# Fitting a nanobody to a mixed oily and charged surface on PII

A surface that mixes oily and charged side chains poses a chemical problem: a binder must cover the hydrophobic parts without stranding the charges away from water or a partner. This site on the cyanobacterial nitrogen regulatory protein PII is such a surface, with leucines, lysines and acidic residues spread over helices and a loop.

Target sequence: MLQPVKKVEIIVSYLEVPAVLKILKKNSIRGYTVINNVSGSGEHGYSGDDLITNSYIMIICTDLEMAEKLSNAMQPLLKKLGGIFIITDAQWIAH

Starting nanobody: QVQLQESGGGLEQPGGSLRLSCATSGVSNNIARIGWYRQAPGKQRELVATFLGLFYKDYADFVEGRFTISRDNAKNTVYLQMNGLRPEDTAVYYCHAEVLRARTGETDNYWGQGTQVTVSS

Structure prediction before any mutation:
């Protein structure tokens, strides 16, 4: 059975992953996926081709309220760092 | 070579204040964590406050808003402002850094020699 969810995607420098994971824990978010060694480019000069690479973090939120709570918690950090925080509508296999 | 040097410890009265400093050398823009631990006689070393990455500040629950971590990157120095001191804050305070060695997440841990903080009633 497919169930609607919100997919949250975060890209930050590898050094900032511990801060993100702490924010997830403080907001009772247990499930996430981290992919390290990610490269890219953006308007803020964001790149993964330096000695310090970027990381991609994906979180599935059961509803918009959860995704918005995480967005609010992340916003102060993202304002200082730059980086990406995206919320997308998705469906997942409920089990 | 990474080196950490603490200063600013001393004797204070309950309710008083101290500011600890940790000067760092031999480090570039590859610090994953930097902050403060403490160890009282007969107890295990415990986290007080740390930076995670450049900006996020993480505090132990016992701090209860009394201490503030800050940093001056131009001076390569991390500070711990300690207000509302209590006798149970008596400990040796250590600067700690986790420094990234490789882009795949390996880090090395470095410790200062410690600075004594004593709070007597």
């Amino acid at each position: 059975m497919l169930q609607p969810v919100k997919k949250v995607e975060i890209i930050v420098s590898y050094l900032e992953v511990p801060a993100v994971l702490k924010i997830l824990k403080k907001n009772s978010i247990r499930g996430y996926t981290v992919i390290n060694n990610v490269s890219g480019s953006g308007e803020h000069g964001y790149s993964g081709d330096d000695l310090i690479t970027n990381s991609y973090i994906m979180i599935i939120c059961t509803d918009l309220e959860m995704a918005e709570k995480l967005s609010n918690a992340m916003q102060p950090l993202l304002k200082k760092l730059g980086g990406i925080f995206i919320i997308t509508d998705a469906q997942w296999i409920a089990h | 070579q990474v080196q950490l040097q603490e200063s600013g410890g001393g004797l204070e009265q309950p309710g008083g204040s101290l500011r600890l400093s940790c000067a760092t050398s031999g480090v570039s823009n590859n610090i994953a964590r930097i902050g403060w631990y403490r160890q009282a006689p007969g107890k295990q070393r415990e986290l007080v406050a740390t930076f995670l990455g450049l900006f996020y500040k993480d505090y132990a629950d016992f701090v209860e808003g009394r201490f503030t971590i800050s940093r001056d990157n131009a001076k390569n120095t991390v500070y711990l402002q300690m207000n509302g001191l209590r006798p149970e804050d008596t400990a040796v305070y250590y600067c700690h850094a986790e420094v990234l060695r490789a882009r795949t997440g390996e880090t090395d841990n470095y410790w200062g020699q410690g600075t004594q903080v004593t709070v007597s009633s």

All structures and binding effects here are computed, and none has been tested experimentally. Numbering runs sequentially along each chain and follows no antibody scheme.

At the start, the nanobody's CDR2 loop sets Leu52, Tyr56 and Asp58 against the helix bearing target Lys22, while Phe55 meets target Lys80 and Leu81. In CDR3, Leu100 rests on target Tyr14 and Leu15. Each step edits the current lead, the best design so far. Residues belong to the nanobody unless marked as the target's.

## Step 1

What happens on changing isoleucine 31 to valine, phenylalanine 55 to serine and tyrosine 56 to alanine?

Result: The variant is predicted to bind far worse, and no reliable bound structure emerges. Small side chains probably cannot replace the rings covering target Lys80, Leu81, Ala19, Lys22 and Ile23. The starting design stays.

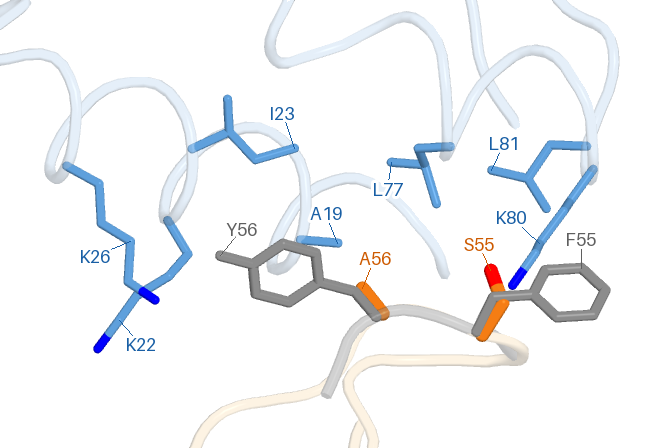
Ser55 and Ala56 overlaid on the earlier pose near target Lys22 and Leu81, with old side chains gray, new ones orange and target residues blue. These views use one predicted model apiece and draw its polar contacts as dashes; some don't hold up in repeat predictions, and the text doesn't count them.

## Step 2

What about alanine 32 to leucine with phenylalanine 55 to tyrosine?

Result: This pair is predicted to improve binding and joins the current lead. In CDR1, Ala32 only grazes target Leu15, whereas Leu32 nestles against target Leu15 and Pro18, plausibly burying more oily surface. Tyr55 keeps the old ring's contacts, while Tyr56 loses its hydrogen bond to target Lys26. Neither edit is tested alone.

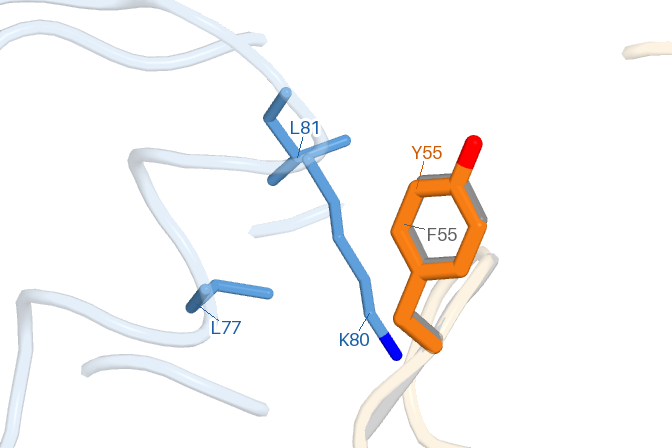
Phenylalanine 55 to tyrosine, beside target Leu77, Lys80 and Leu81.

## Step 3

How do isoleucine 31 to methionine, glycine 53 to tyrosine and tyrosine 55 to asparagine fare?

Result: The predicted effect is strongly negative, with no dependable pose. Gly53 lies close to target Leu15 and Glu16, where a ring may not fit, and Asn55 gives up aromatic surface.

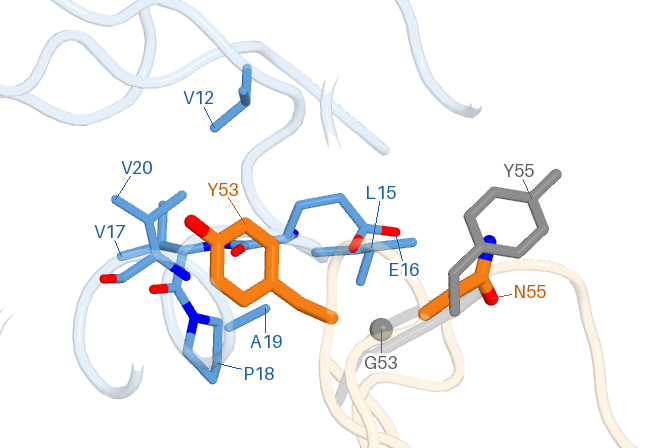
Tyr53 and Asn55 placed on the earlier pose near target Leu15, Glu16 and Ala19.

## Step 4

What follows from glycine 53 to threonine, tyrosine 55 to glutamine and arginine 103 to asparagine?

Result: These edits are expected to hurt badly, and the nanobody's placement becomes uncertain. Tyr55's packing may be lost, along with that of CDR3's long Arg103 on target Leu51.

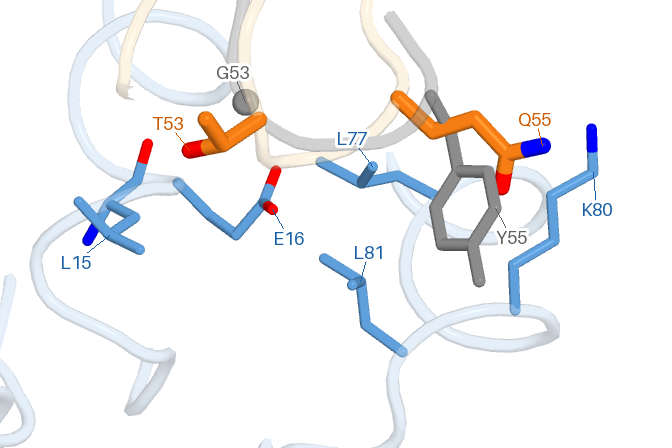
Gln55 and Thr53 on the earlier pose, with target Glu16, Lys80 and Leu81.

## Step 5

What if we change arginine 33 to isoleucine and arginine 103 to phenylalanine?

Result: The design is predicted to bind worse. Ile33 turns a glancing contact with target Pro18 into packing, and Phe103 still meets target Leu51, so the contacts do not explain the decline.

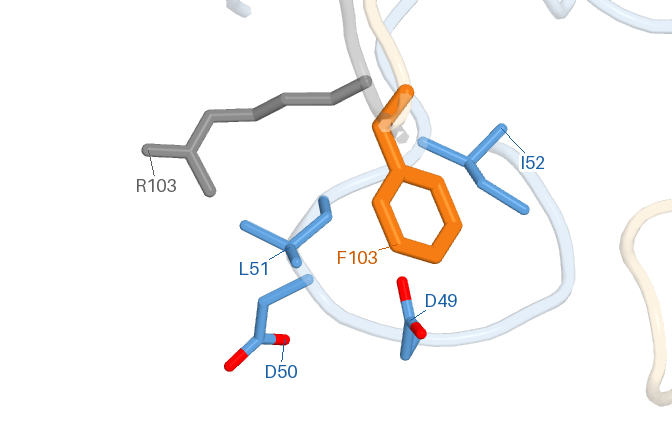
Arginine 103 to phenylalanine, beside target Asp49, Asp50 and Leu51.

## Step 6

What do leucine 52 to methionine and leucine 100 to glutamate do?

Result: They are predicted to be very damaging, leaving no trustworthy complex. Glutamate would bring charge against target Tyr14 and Leu15, and methionine may fit target Pro18, Ala19 and Lys22 less neatly than leucine.

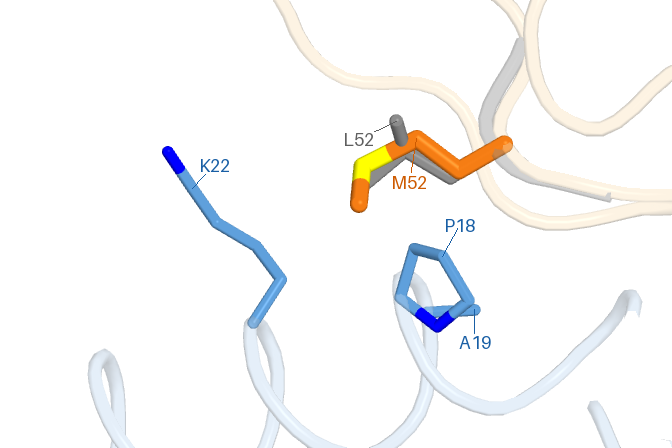
Met52 overlaid on the earlier pose by target Pro18, Ala19 and Lys22.

## Step 7

How about leucine 54 to glutamate with leucine 100 to methionine?

Result: The pair is predicted to be tolerated, with little change, and the current lead stays. Position 54 keeps its backbone hydrogen bond to target Glu16, though now with like charges close together. Met100 retains target Tyr14 and Leu15 and adds target Ile52, possibly offsetting that repulsion.

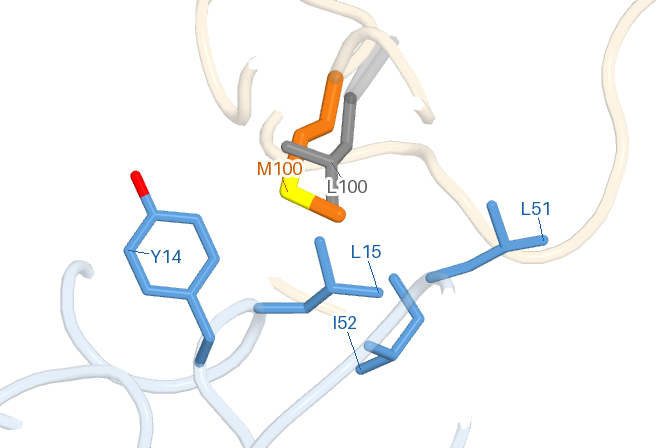
Leucine 100 to methionine, among target Tyr14, Leu15 and Ile52.

## Step 8

What comes of asparagine 29 to proline, tyrosine 55 to leucine and arginine 103 to leucine?

Result: Predicted binding is far worse, with no credible pose. Leucine may be a poor substitute for a flat ring against target Lys80 and Leu81, although proline could also distort CDR1.

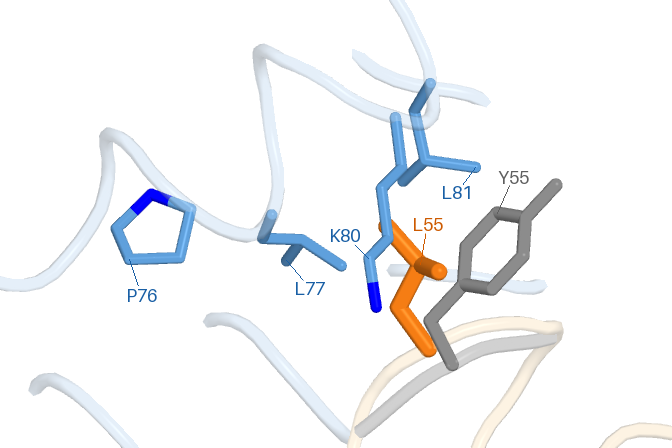
Leu55 set on the earlier pose near target Lys80 and Leu81.

## Step 9

What is the effect of asparagine 30 to glycine, glycine 53 to asparagine and tyrosine 55 to aspartate?

Result: The set is predicted to impair binding severely, and its pose is unresolved. Aspartate might seem a partner for target Lys80, but it offers little to replace the ring's packing there.

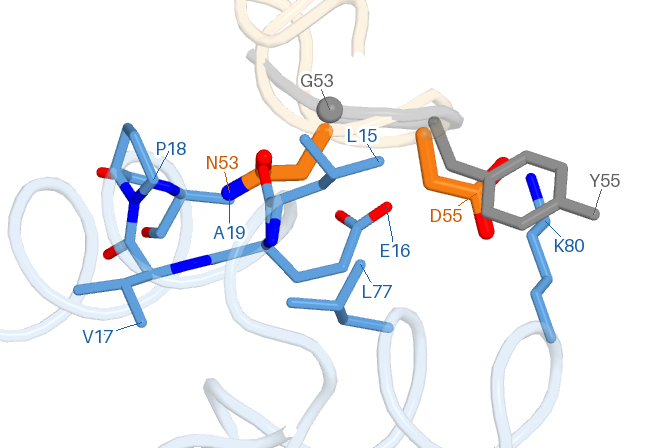
Asn53 and Asp55 on the earlier pose, near target Glu16 and Lys80.

## Step 10

Where do isoleucine 31 to leucine, tyrosine 55 to arginine and tyrosine 56 to glutamate take the design?

Result: The predicted effect is large and negative, without a reliable structure. Charges replace the rings lying on target Leu81, Ala19 and Ile23, and are probably costly to bury there.

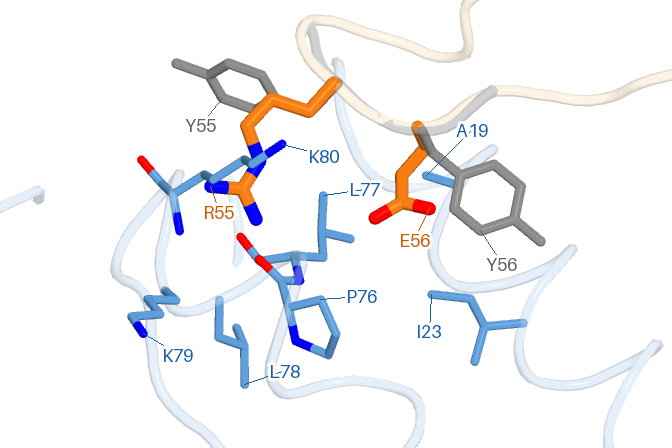
Glu56 and Arg55 overlaid on the earlier pose by target Ala19, Ile23 and Lys80.

## Step 11

What about leucine 52 to isoleucine, leucine 54 to valine and leucine 100 to lysine?

Result: This combination is expected to hurt greatly and yields no convincing complex. Lys100 would put charge on the oily patch at target Leu15, while isoleucine's earlier branch point may upset packing near target Ala19.

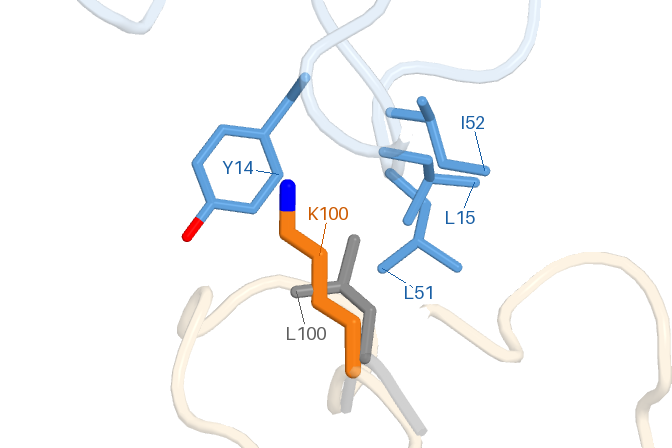
Lys100 placed on the earlier pose beside target Tyr14 and Leu15.

## Step 12

How do asparagine 29 to valine, leucine 52 to phenylalanine and leucine 100 to phenylalanine fare?

Result: The variant is predicted to bind much worse, and its placement is doubtful. A ring at 52 may be too bulky for leucine's seat on the target helix, though the other edits could contribute.

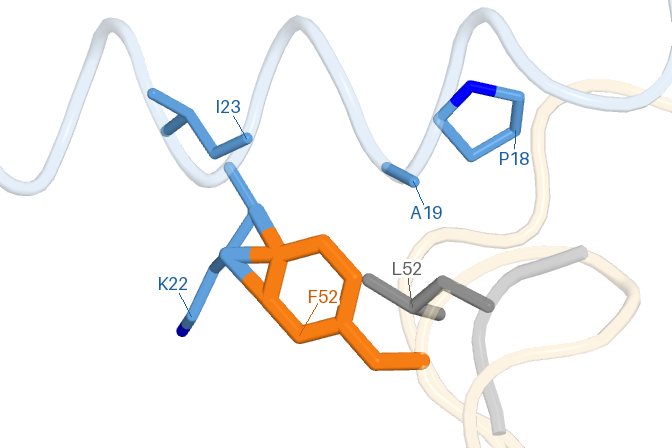
Leucine 52 to phenylalanine, near target Pro18, Ala19 and Lys22.

## Step 13

What happens with arginine 33 to threonine, tyrosine 55 to tryptophan and tyrosine 56 to glutamine?

Result: They are predicted to be highly damaging, with no secure pose. Position 55 stays aromatic but grows, while glutamine likely covers target Ala19, Lys22 and Ile23 less well than Tyr56.

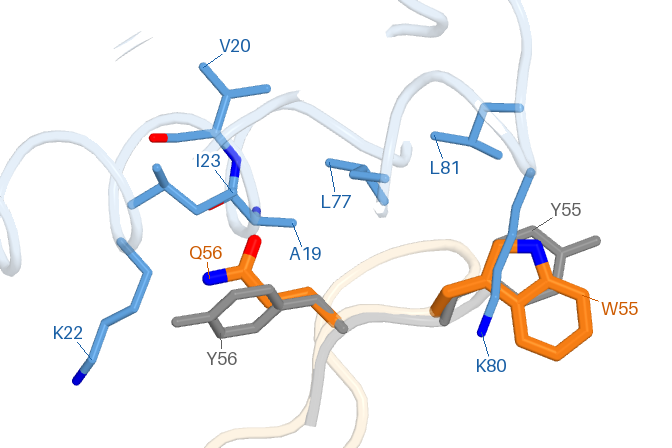
Trp55 and Gln56 on the earlier pose, with target Ile23, Lys80 and Leu81.

## Step 14

What if we change isoleucine 31 to asparagine, leucine 54 to phenylalanine and glycine 105 to threonine?

Result: The predicted effect is sharply negative, and the nanobody shifts. Phe54 gains target Leu81, Thr105 presses on target Tyr14 and Asn36, and Asn31 merely brushes the surface. Arg33 takes over target Leu15 and Pro18 from Leu32, and Asp58 stops packing against target Lys22. The new contacts apparently do not repay the lost ones.

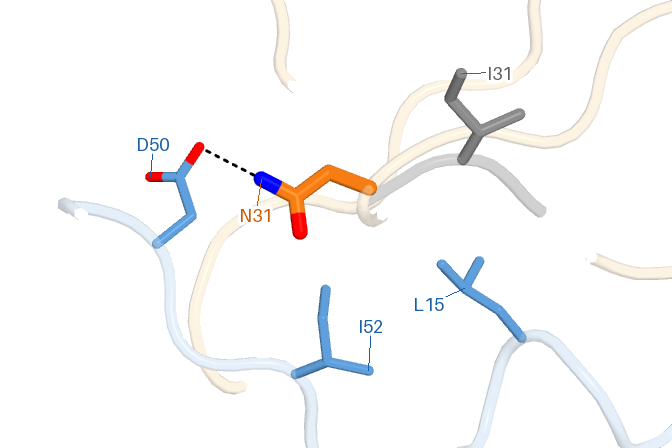
Isoleucine 31 to asparagine near target Leu15 and Ile52, with the old binder laid onto the new pose.

## Step 15

What do tyrosine 56 to tryptophan, aspartate 58 to tryptophan and arginine 103 to leucine do?

Result: They are predicted to impair binding greatly, leaving the pose uncertain. Tryptophan cannot reproduce Asp58's salt bridge to target Lys22, and two large rings may crowd that helix.

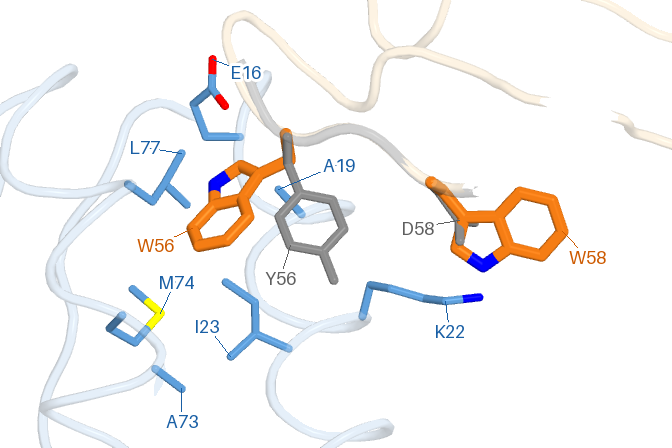
Trp56 and Trp58 overlaid on the earlier pose near target Lys22 and Ile23.

## Step 16

How about leucine 54 to arginine with leucine 100 to phenylalanine?

Result: Predicted binding is essentially unchanged, so neither edit is kept. Arg54 adds a salt bridge to its backbone hydrogen bond with target Glu16. Phe100 keeps target Tyr14 and trades target Leu15 for Ile52. Its tolerance here points suspicion in step 12 toward the other edits.

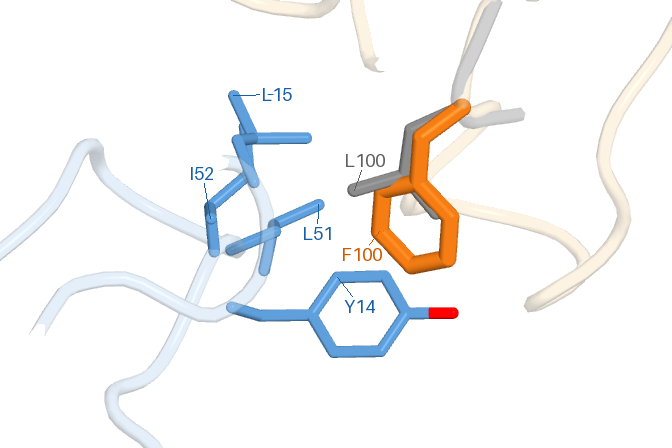
Leucine 100 to phenylalanine, among target Tyr14, Leu15 and Ile52.

## Step 17

What follows from leucine 54 to valine, tyrosine 55 to lysine and tyrosine 56 to isoleucine?

Result: The trio is expected to hurt severely, and no dependable complex emerges. Both rings facing the target helices disappear, and Lys55 may also repel target Lys80.

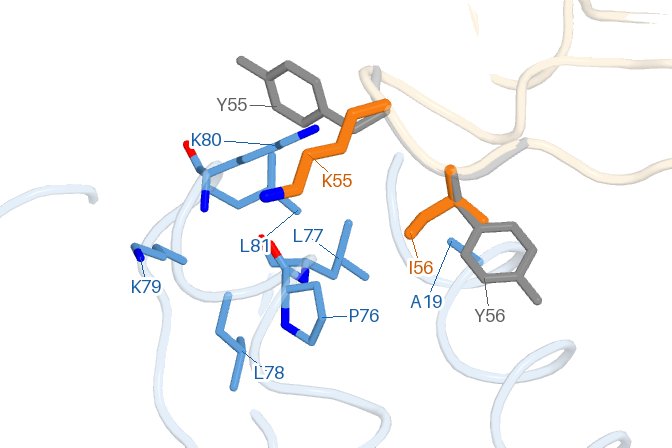
Ile56 and Lys55 set on the earlier pose by target Ala19, Lys80 and Leu81.

## Step 18

What comes of asparagine 29 to arginine, asparagine 30 to glycine and leucine 54 to arginine?

Result: The combination is predicted to be advantageous and becomes the current lead. Where Asn29 only skims target Leu15 and Ile52, Arg29 forms a salt bridge with target Asp49 and lies against target Leu51 and Ile52. A long chain with a positive tip seems well suited to this oily, acidic loop.

Gly30 stays peripheral, and Arg54 again pairs with target Glu16. Elsewhere, Leu100 gains target Leu51, and Arg103 hydrogen bonds to the backbone of target Asp49. Step 16 hints that Arg54 is not enough by itself, but no edit is isolated.

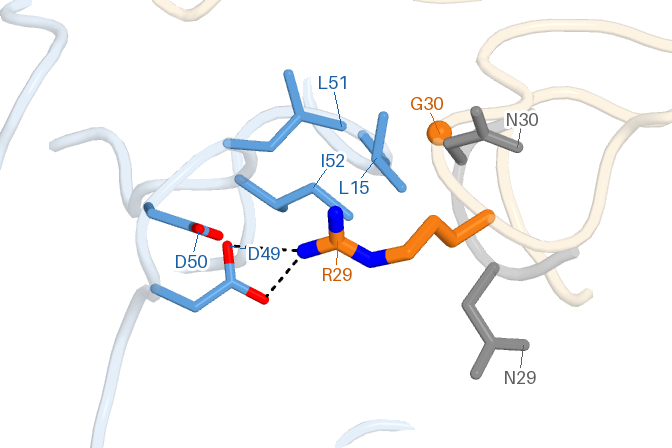
Asparagine 29 to arginine and asparagine 30 to glycine, beside target Asp49, Leu51 and Ile52.

## Step 19

What is the effect of isoleucine 31 to valine, leucine 52 to isoleucine and arginine 54 to asparagine?

Result: The variant is predicted to bind far worse and cannot be placed reliably. Asn54 lacks the charge to pair with target Glu16, and Ile52 may disturb the fit on the helix, as suspected in step 11.

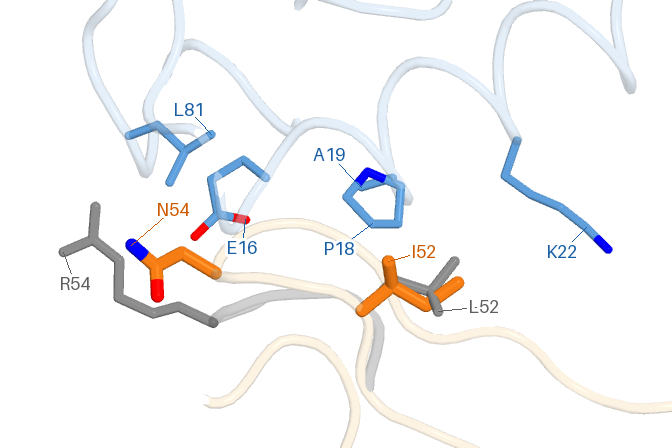
Asn54 and Ile52 on the earlier pose, near target Glu16, Pro18 and Ala19.

## What this target wants

The best design comes from step 18 and carries Arg29, Gly30, Leu32, Arg54 and Tyr55. It is predicted to bind far better than the start, with a confidently modeled interface.

Final sequence: QVQLQESGGGLEQPGGSLRLSCATSGVSRGILRIGWYRQAPGKQRELVATFLGRYYKDYADFVEGRFTISRDNAKNTVYLQMNGLRPEDTAVYYCHAEVLRARTGETDNYWGQGTQVTVSS

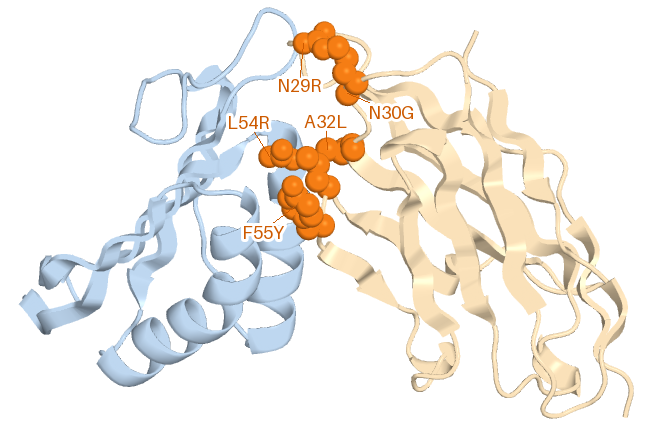
The final complex, with the target pale blue, the nanobody pale orange and side chains that differ from the start as orange spheres.

The predictions favor a close CDR2 fit on the target helices: leucine at 52, glycine at 53, tyrosine or phenylalanine at 55, tyrosine at 56, and aspartate at 58 opposite target Lys22. Around that core, they favor Leu32 on target Leu15 and Pro18, with Arg29 and Arg103 along the acidic, oily target loop. Position 54, which bonds through its backbone, accepts leucine, glutamate or arginine, the last adding a salt bridge. Position 100 accepts leucine, methionine or phenylalanine.

The predictions argue against reshaping Leu52, enlarging Gly53, putting charge at 100, or exchanging the rings at 55 and 56 for nonaromatic side chains or tryptophan. These warnings all come from combined edits, so each describes a recurring pattern and cannot assign a cost to one residue.